The target is Cas2 from Alphaproteobacteria, a CRISPR-associated endoribonuclease. The binder is a 123-residue nanobody.

Target sequence: MWVWALFDLPVLTKIERKNASQFRNDLLDLGFQMVQFSVYLRHAYSKEKADAIAAKVGACVPESGHVQVLFFTDRQYQLTQSYHGKATSGPTREKPDQLTLF

Starting nanobody: QVQLVESGGGLVQAGGSLRLSCAASGATVNDYFMTWFRQAPGKEREFVAAVEAYDDDTTYLPSVKGRFTISRDNAKNTVYLQMSSLKPEDTAVYYCGGQDSSTPGILGGKEYWGQGTQVTVSS

Modelled complex:
Amino acid sequence: MWVWALFDLPVLTKIERKNASQFRNDLLDLGFQMVQFSVYLRHAYSKEKADAIAAKVGACVPESGHVQVLFFTDRQYQLTQSYHGKATSGPTREKPDQLTLF
Amino acid sequence: QVQLVESGGGLVQAGGSLRLSCAASGATVNDYFMTWFRQAPGKEREFVAAVEAYDDDTTYLPSVKGRFTISRDNAKNTVYLQMSSLKPEDTAVYYCGGQDSSTPGILGGKEYWGQGTQVTVSS
Repeated sequence: MWVWALFDLPVLTKIERKNASQFRNDLLDLGFQMVQFSVYLRHAYSKEKADAIAAKVGACVPESGHVQVLFFTDRQYQLTQSYHGKATSGPTREKPDQLTLF
Repeated sequence: QVQLVESGGGLVQAGGSLRLSCAASGATVNDYFMTWFRQAPGKEREFVAAVEAYDDDTTYLPSVKGRFTISRDNAKNTVYLQMSSLKPEDTAVYYCGGQDSSTPGILGGKEYWGQGTQVTVSS
């Protein structure tokens, strides 16, 4: 099961920017990876583990922040489609590798 | 319009150091959330480091924490990645990325990327 954290944090003040940076570090320490600048992703082996991870994410949210946590099955994630504009540069986002079933 | 150009990559032995540069034009890096990502052949891109706009608040991939330092030089409109204690697993193309921080939000604004610079760490 895949756990997605999407957030909207204020960054207009010095304290807000420090809180946003700390939240990003907290997500990475929880085993998330940044897939877009405000979108973080982690795998969980079960729904129970996924719920526990979501609770930990919720505990890290800054006072003025907003976070949504989405859950996808491994099958749903595997169906991911990626599209790029003609003049796009930078690292590519590829279709996830298909896991061996056994 | 906005252009990011990386430089400073190369071949270095394990335990060595490199400093990557990301020179920006058409944007003021102080107003941007600035990042480094890396991508090895056949792997997904991996976040490495970021610095918030206006401040020196930083975020690091746990495996590079203490070895890599992101910084911003507003006078040169440039972002740096100082890499030390390099390991073969740090071998990748390193990309500089940025996003205007005027309005954070879900799926944010436009992301700008450089062309990448190759870092190769030999054992």

The site on the target spans a helical face from K14 to D29, strands carrying L6 to D8 and M34 to Q36, and loops including F37 and S89 to P96. Numbering runs sequentially along each chain, not by an antibody scheme. Every structure and binding outcome here is computed, not measured. Each mutant is built on and compared with the template, the best design so far.

In the starting binder, D57 of CDR2 rests against target K18 and S21, and E111 of CDR3 against target F37. Does D57->S + E111->F make the binder less effective?

Prediction: Yes, far less effective. The mutant cannot be placed reliably on the target, so there are no contacts to explain the loss or divide it between the changes.

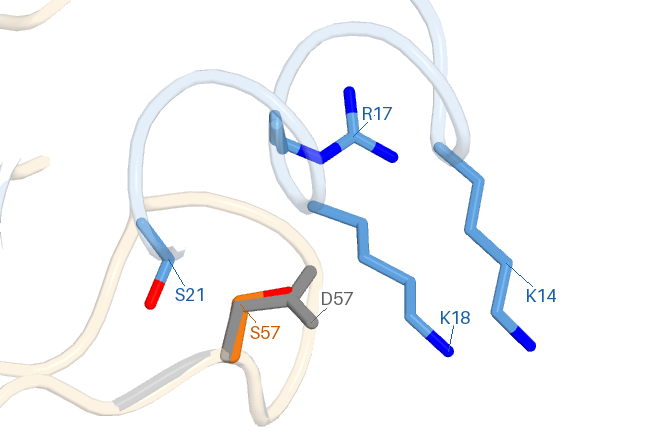
D57->S near target K14, R17, K18 and S21, with the old side chain gray, the new one orange and target residues blue. Here and below, any dashes link polar atoms that lie close in one sampled model; the text goes by what most predictions agree on, which may be fewer bonds.

In CDR2, the backbone of A53 hydrogen-bonds to target R17, and that of T58 to target S21 and N25. Does A53->N + T58->S improve on the template?

Prediction: No, the two are on a par. These bonds survive, probably because they use the binder's backbone instead of the altered side chains.

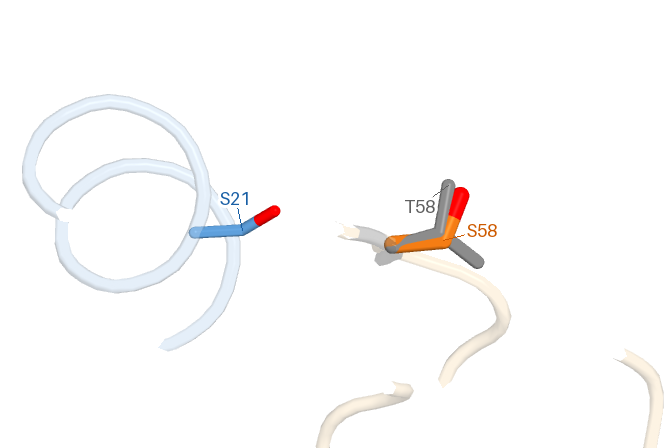
T58->S beside target S21.

F33 in CDR1 lies against target R24 and F37, and Y54 in CDR2 against target R17. Does F33->L + Y54->S match, exceed or fall short of the template?

Prediction: It falls short. L33 reaches only target F37, and S54 hardly meets R17. The smaller side chains probably give up more packing than a new backbone hydrogen bond from binder G105 to target D8 repays.

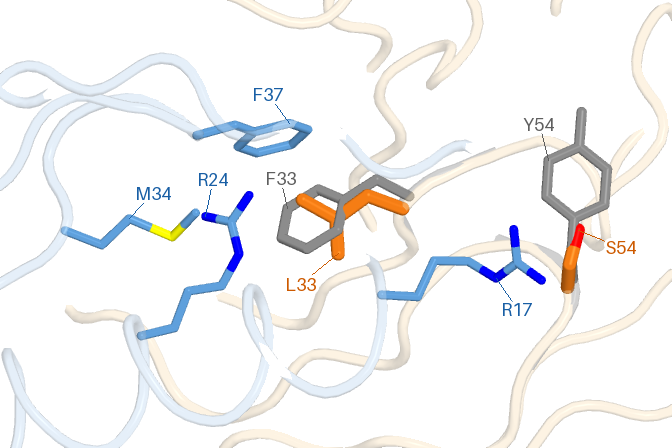
F33->L + Y54->S with target R17, R24, M34 and F37.

D55 in CDR2 touches target K14 and forms a salt bridge with R17, while Q99 in CDR3 meets target F37. Is modelled binding preserved, improved or reduced by D55->T + Q99->M?

Prediction: Improved, and this mutant becomes the template. T55 touches K14 and R17 without the salt bridge, and M99 stays on target F37. Binder E52 switches its salt bridge from target R24 to R17, binder S101 gains hydrogen bonds to R17, and binder I106 leaves target L6. Nonpolar methionine may suit the aromatic ring better than glutamine does, but either change could be responsible.

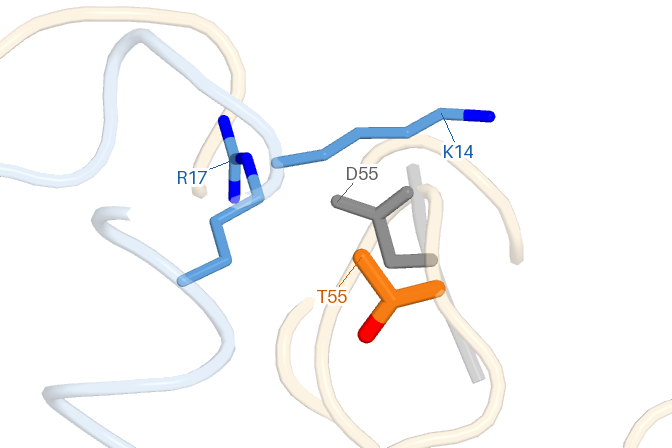
D55->T beside target K14 and R17.

T59 in CDR2 hydrogen-bonds to target S21 and touches R24 and N25, while L107 in CDR3 meets target S38. Is T59->L + L107->F expected to make the binder stick better?

Prediction: No, binding stays roughly where it was. L59 trades the hydrogen bond for contact with target L28, while F107 moves to target L6, joined by binder I106. Binder E52 loses its salt bridge and D57 gains one with target K18. Gains and losses may cancel.

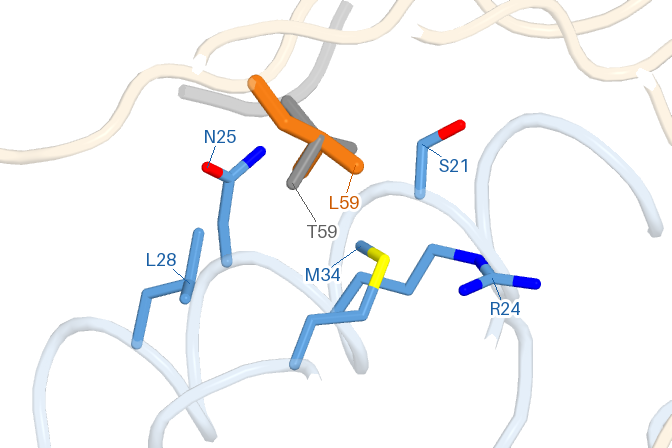
T59->L among target S21, R24, N25, L28 and M34.

In CDR3, S101 hydrogen-bonds to target R17 through both backbone and side chain, and P104 touches target L12. With S101->W + P104->W, does the modelled binder hold on any differently?

Prediction: Yes, it holds far less well. W101 meets target V11 in place of bonding to R17, and W104 finds no lasting partner. The salt bridge from binder K65 to target D29 is among the other losses, suggesting that two bulky rings disturb the wider fit.

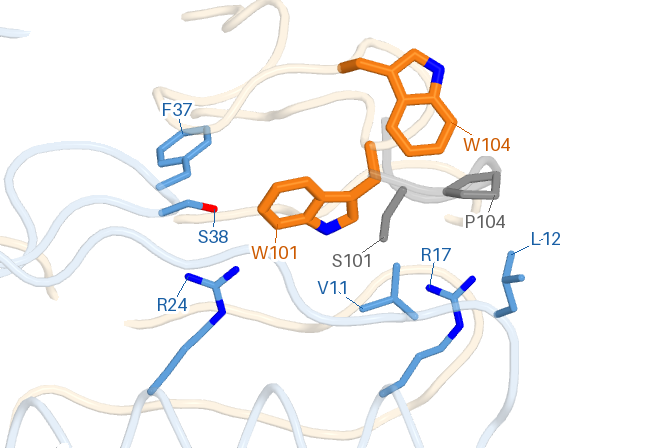
S101->W + P104->W with target V11, L12, R17, R24, F37 and S38.

Binder D57 sits against target K18 and S21, next to the backbone bonds from T58 to target S21 and N25. Does D57->N + T58->V make the binder less effective?

Prediction: Yes, less effective. N57 keeps both neighbours, but V58 bonds only to N25, and binder T59 also loses its bond to S21. Removing a negative charge near K18 may contribute, as may the thinner hydrogen-bond network.

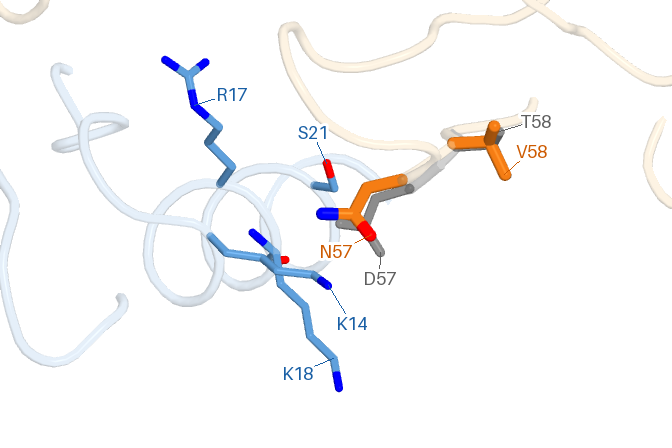
D57->N + T58->V near target K14, R17, K18 and S21.

Binder Y54 leans on target R17, while T59 bonds to target S21 and touches R24 and N25. Does Y54->I + T59->I improve on the template?

Prediction: Yes, binding improves, and this mutant is the new template. I54 reaches both K14 and R17 on the target, and I59 lies across S21, R24 and N25. Binder I106 regains target L6, although some hydrogen bonds to S21 and R17 disappear. Isoleucine plausibly fits the hydrocarbon stems of lysine and arginine, but the two changes are not tested separately.

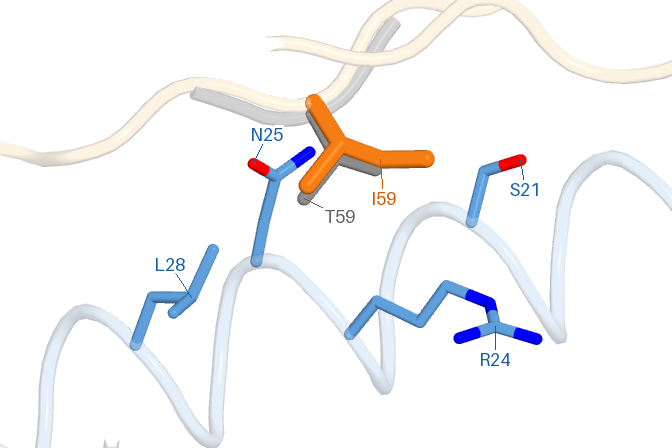
T59->I among target S21, R24, N25 and L28.

In this template, binder E52 rests on target R17, and D57 on target K18 and S21. Does E52->D + D57->E match, exceed or fall short of it?

Prediction: It falls short. D52 forms a salt bridge with R17 and E57 keeps the same neighbours, so the contacts do not explain the decline. With both charges conserved, side-chain length may matter.

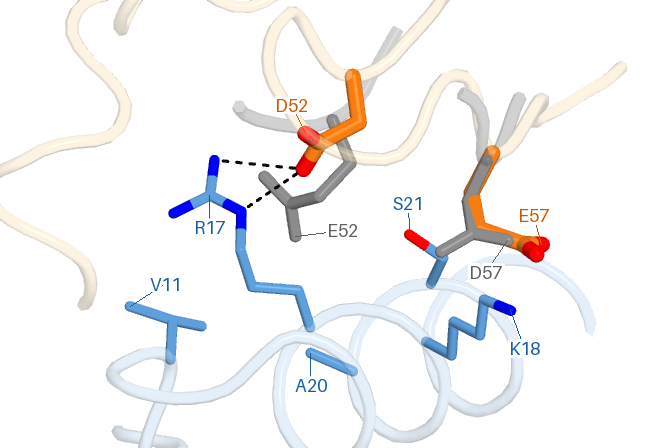
E52->D + D57->E with target V11, R17, K18, A20 and S21.

Binder D57 meets target K18 and S21, while I59 covers target S21, R24 and N25. Is modelled binding preserved, improved or reduced by D57->E + I59->S?

Prediction: Reduced. E57 keeps its neighbours, but S59 offers only a hydrogen bond to N25. Binder P62 and K65 also lose target L28 and D29, respectively. Serine may be too small to support this part of the interface, though E57 could share the cost.

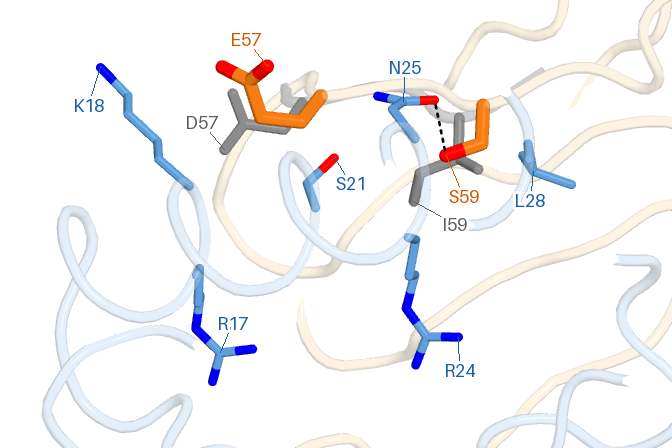
D57->E + I59->S along target R17, K18, S21, R24, N25 and L28.

In CDR3, P104 just grazes target D8, and I106 rests on target L6 and F7. Is P104->N + I106->V expected to make the binder stick better?

Prediction: No, binding stays about level. N104 brushes target D8, L9, V11 and S38, while V106 keeps L6 alone. The packing against F7 appears dispensable.

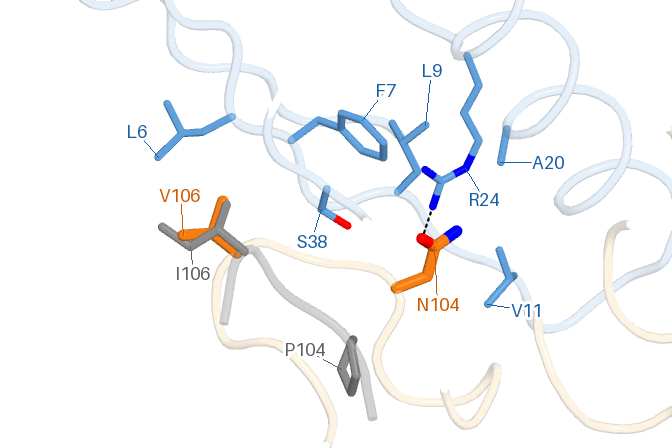
P104->N + I106->V near target L6, F7, L9, V11 and S38.

Binder I106 contacts target L6 and F7, and E111 contacts target F37. With I106->F + E111->L, does the modelled binder hold on any differently?

Prediction: Not really. F106 only skims target F7, D8 and S38, and L111 has no stable partner. Binder T35, F37 and W113 also lose touch with target F37. The contacts do not explain why this costs so little.

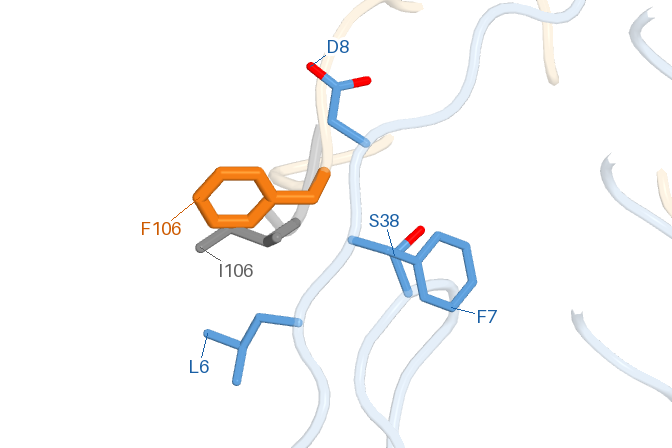
I106->F beside target L6, F7, D8 and S38.

On the target helix, binder D57 touches K18 and S21, and binder I59 touches S21, R24 and N25. Does D57->S + I59->T make the binder less effective?

Prediction: Yes, less effective. Both new residues lose target S21 while keeping their other partners, suggesting that the smaller side chains cover the helix less well.

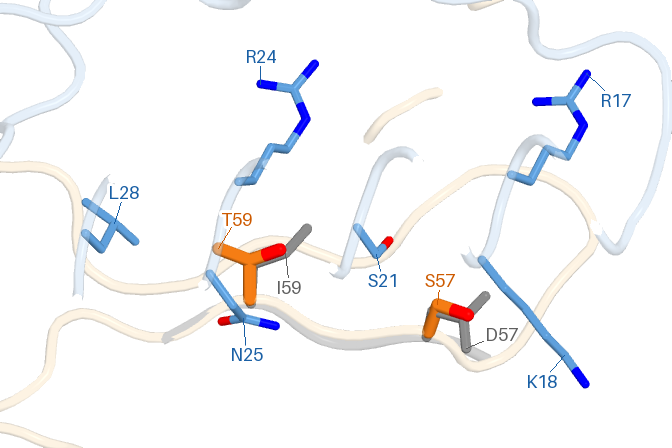
D57->S + I59->T along target R17, K18, S21, R24, N25 and L28.

The same binder pair, D57 and I59, flanks target S21 in the template. Does D57->T + I59->T improve on that design?

Prediction: No, binding declines sharply. T57 touches target K18 and hydrogen-bonds to S21, and T59 touches target R24, N25 and L28, which hardly accounts for so large a drop. Only position 57 differs from the previous mutant, so threonine seems to suit it less than serine here, perhaps because of its branching.

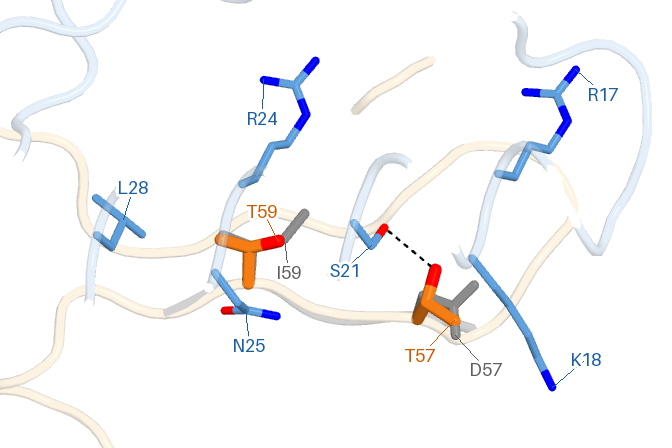
D57->T + I59->T along target R17, K18, S21, R24, N25 and L28.

Binder I54 lies against target K14 and R17, and M99 against target F37. Does I54->Y + M99->V match, exceed or fall short of the template?

Prediction: It roughly matches it. Y54 touches only R17, and V99 stays on target F37, though the binder's own F37 loses that ring. Unless the changes offset each other, neither I54 nor M99 is uniquely required.

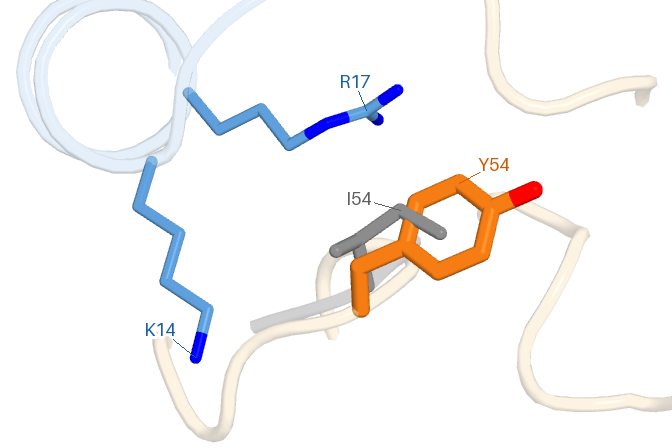
I54->Y beside target K14 and R17.

Binder I54 covers target K14 and R17, while I59 covers target S21, R24 and N25. Is modelled binding preserved, improved or reduced by I54->Y + I59->L?

Prediction: Reduced. Y54 again keeps only R17, and L59 exchanges S21 for target L28. Binder T55, D57 and P62 lose target K14, K18 and L28, respectively. Since Y54 is tolerated alongside V99, leucine's shape at 59 is the likelier cause.

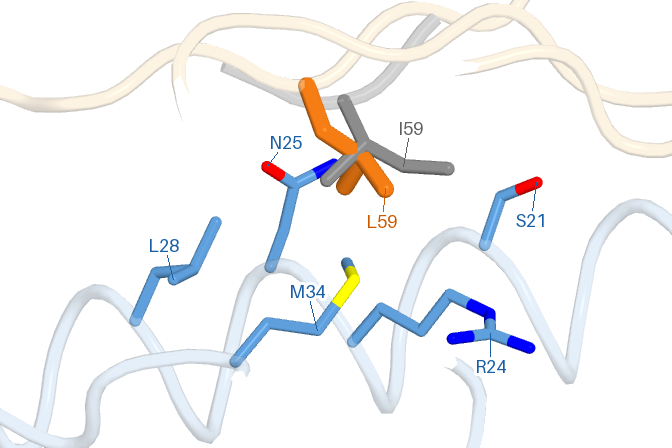
I59->L among target S21, R24, N25, L28 and M34.

Binder P104 makes slight contact with target D8, and I106 sits on target L6 and F7. Is P104->A + I106->G expected to make the binder stick better?

Prediction: No, binding is much the same. A104 and G106 form backbone-to-backbone hydrogen bonds with target L9 and F7, respectively. These may offset the loss of packing and of the salt bridge from binder K65 to target D29.

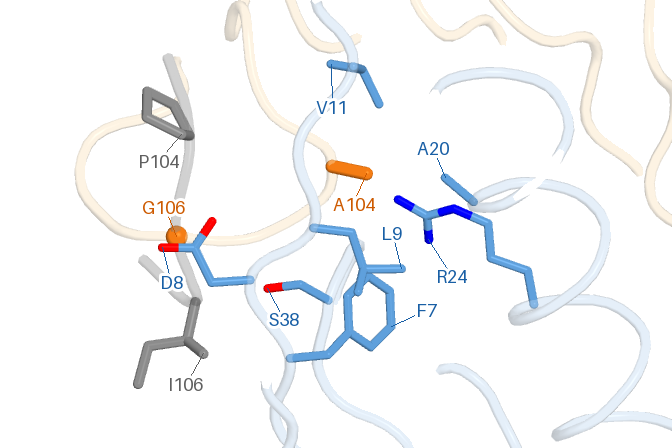
P104->A + I106->G near target F7, D8, L9, V11 and S38.

Binder I54 touches target K14 and R17, and S101 hydrogen-bonds to that same arginine. With I54->F + S101->A, does the modelled binder hold on any differently?

Prediction: Yes, its hold weakens. F54 keeps only R17, and A101 merely brushes target V11 and R17. As an aromatic residue at 54 can be tolerated, the missing serine hydroxyl is a plausible cause, though it is not tested alone.

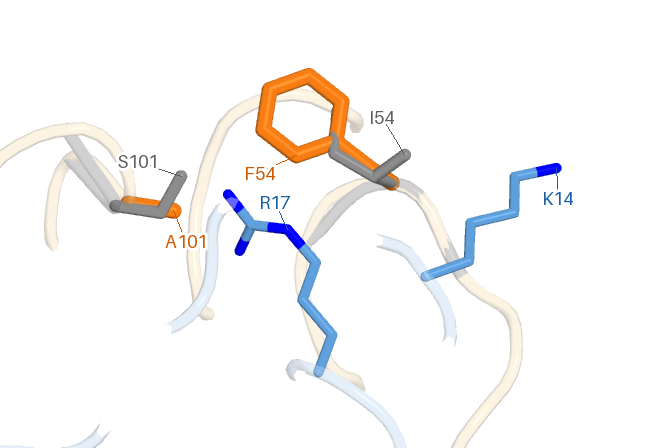
I54->F + S101->A beside target K14 and R17.

The best design overall carries Y54->I + D55->T + T59->I + Q99->M. It is predicted to bind far better than the starting nanobody, with moderate confidence in the modelled interface.

Final sequence: QVQLVESGGGLVQAGGSLRLSCAASGATVNDYFMTWFRQAPGKEREFVAAVEAITDDTIYLPSVKGRFTISRDNAKNTVYLQMSSLKPEDTAVYYCGGMDSSTPGILGGKEYWGQGTQVTVSS

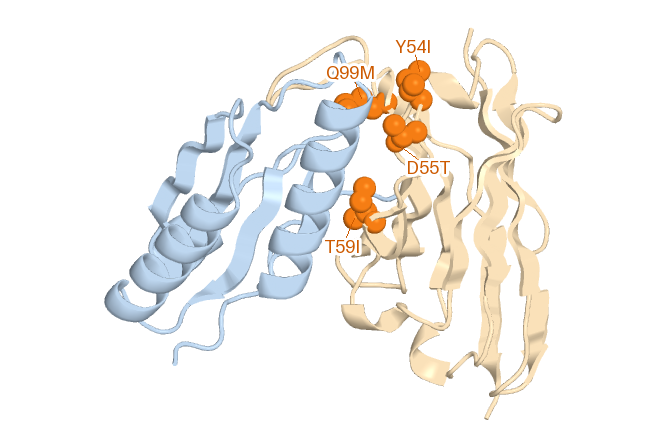
The whole final complex, with the target pale blue, the binder pale orange and the side chains that differ from the start as orange spheres.

Against this target, the predictions favor a CDR2 that packs closely along the helix. On the binder, that means isoleucine at 59 across target S21, R24 and N25, with isoleucine at 54 and threonine at 55 against target K14 and R17, though tyrosine can serve at 54. They also favor aspartate at 57, a serine at 101 that can bond to target R17, and a nonpolar residue at 99, methionine or valine, on target F37. Because the changes come in pairs, each preference is an inference.

The binder's framework supplies much of the remaining interface, although no mutant tests it. Its aromatic F37 and F47 cover target M34, Y95 and W113 lie on target G90 and P91, and K65 pairs with target D29. Binder positions 104 and 106 accept several substitutions without predicted gain.

The predictions argue against replacing binder D57, since every mutant that does so fares worse, and against swapping I59 for serine, threonine or leucine. They also disfavor shrinking binder positions 33 and 54 together, or placing tryptophans at both 101 and 104.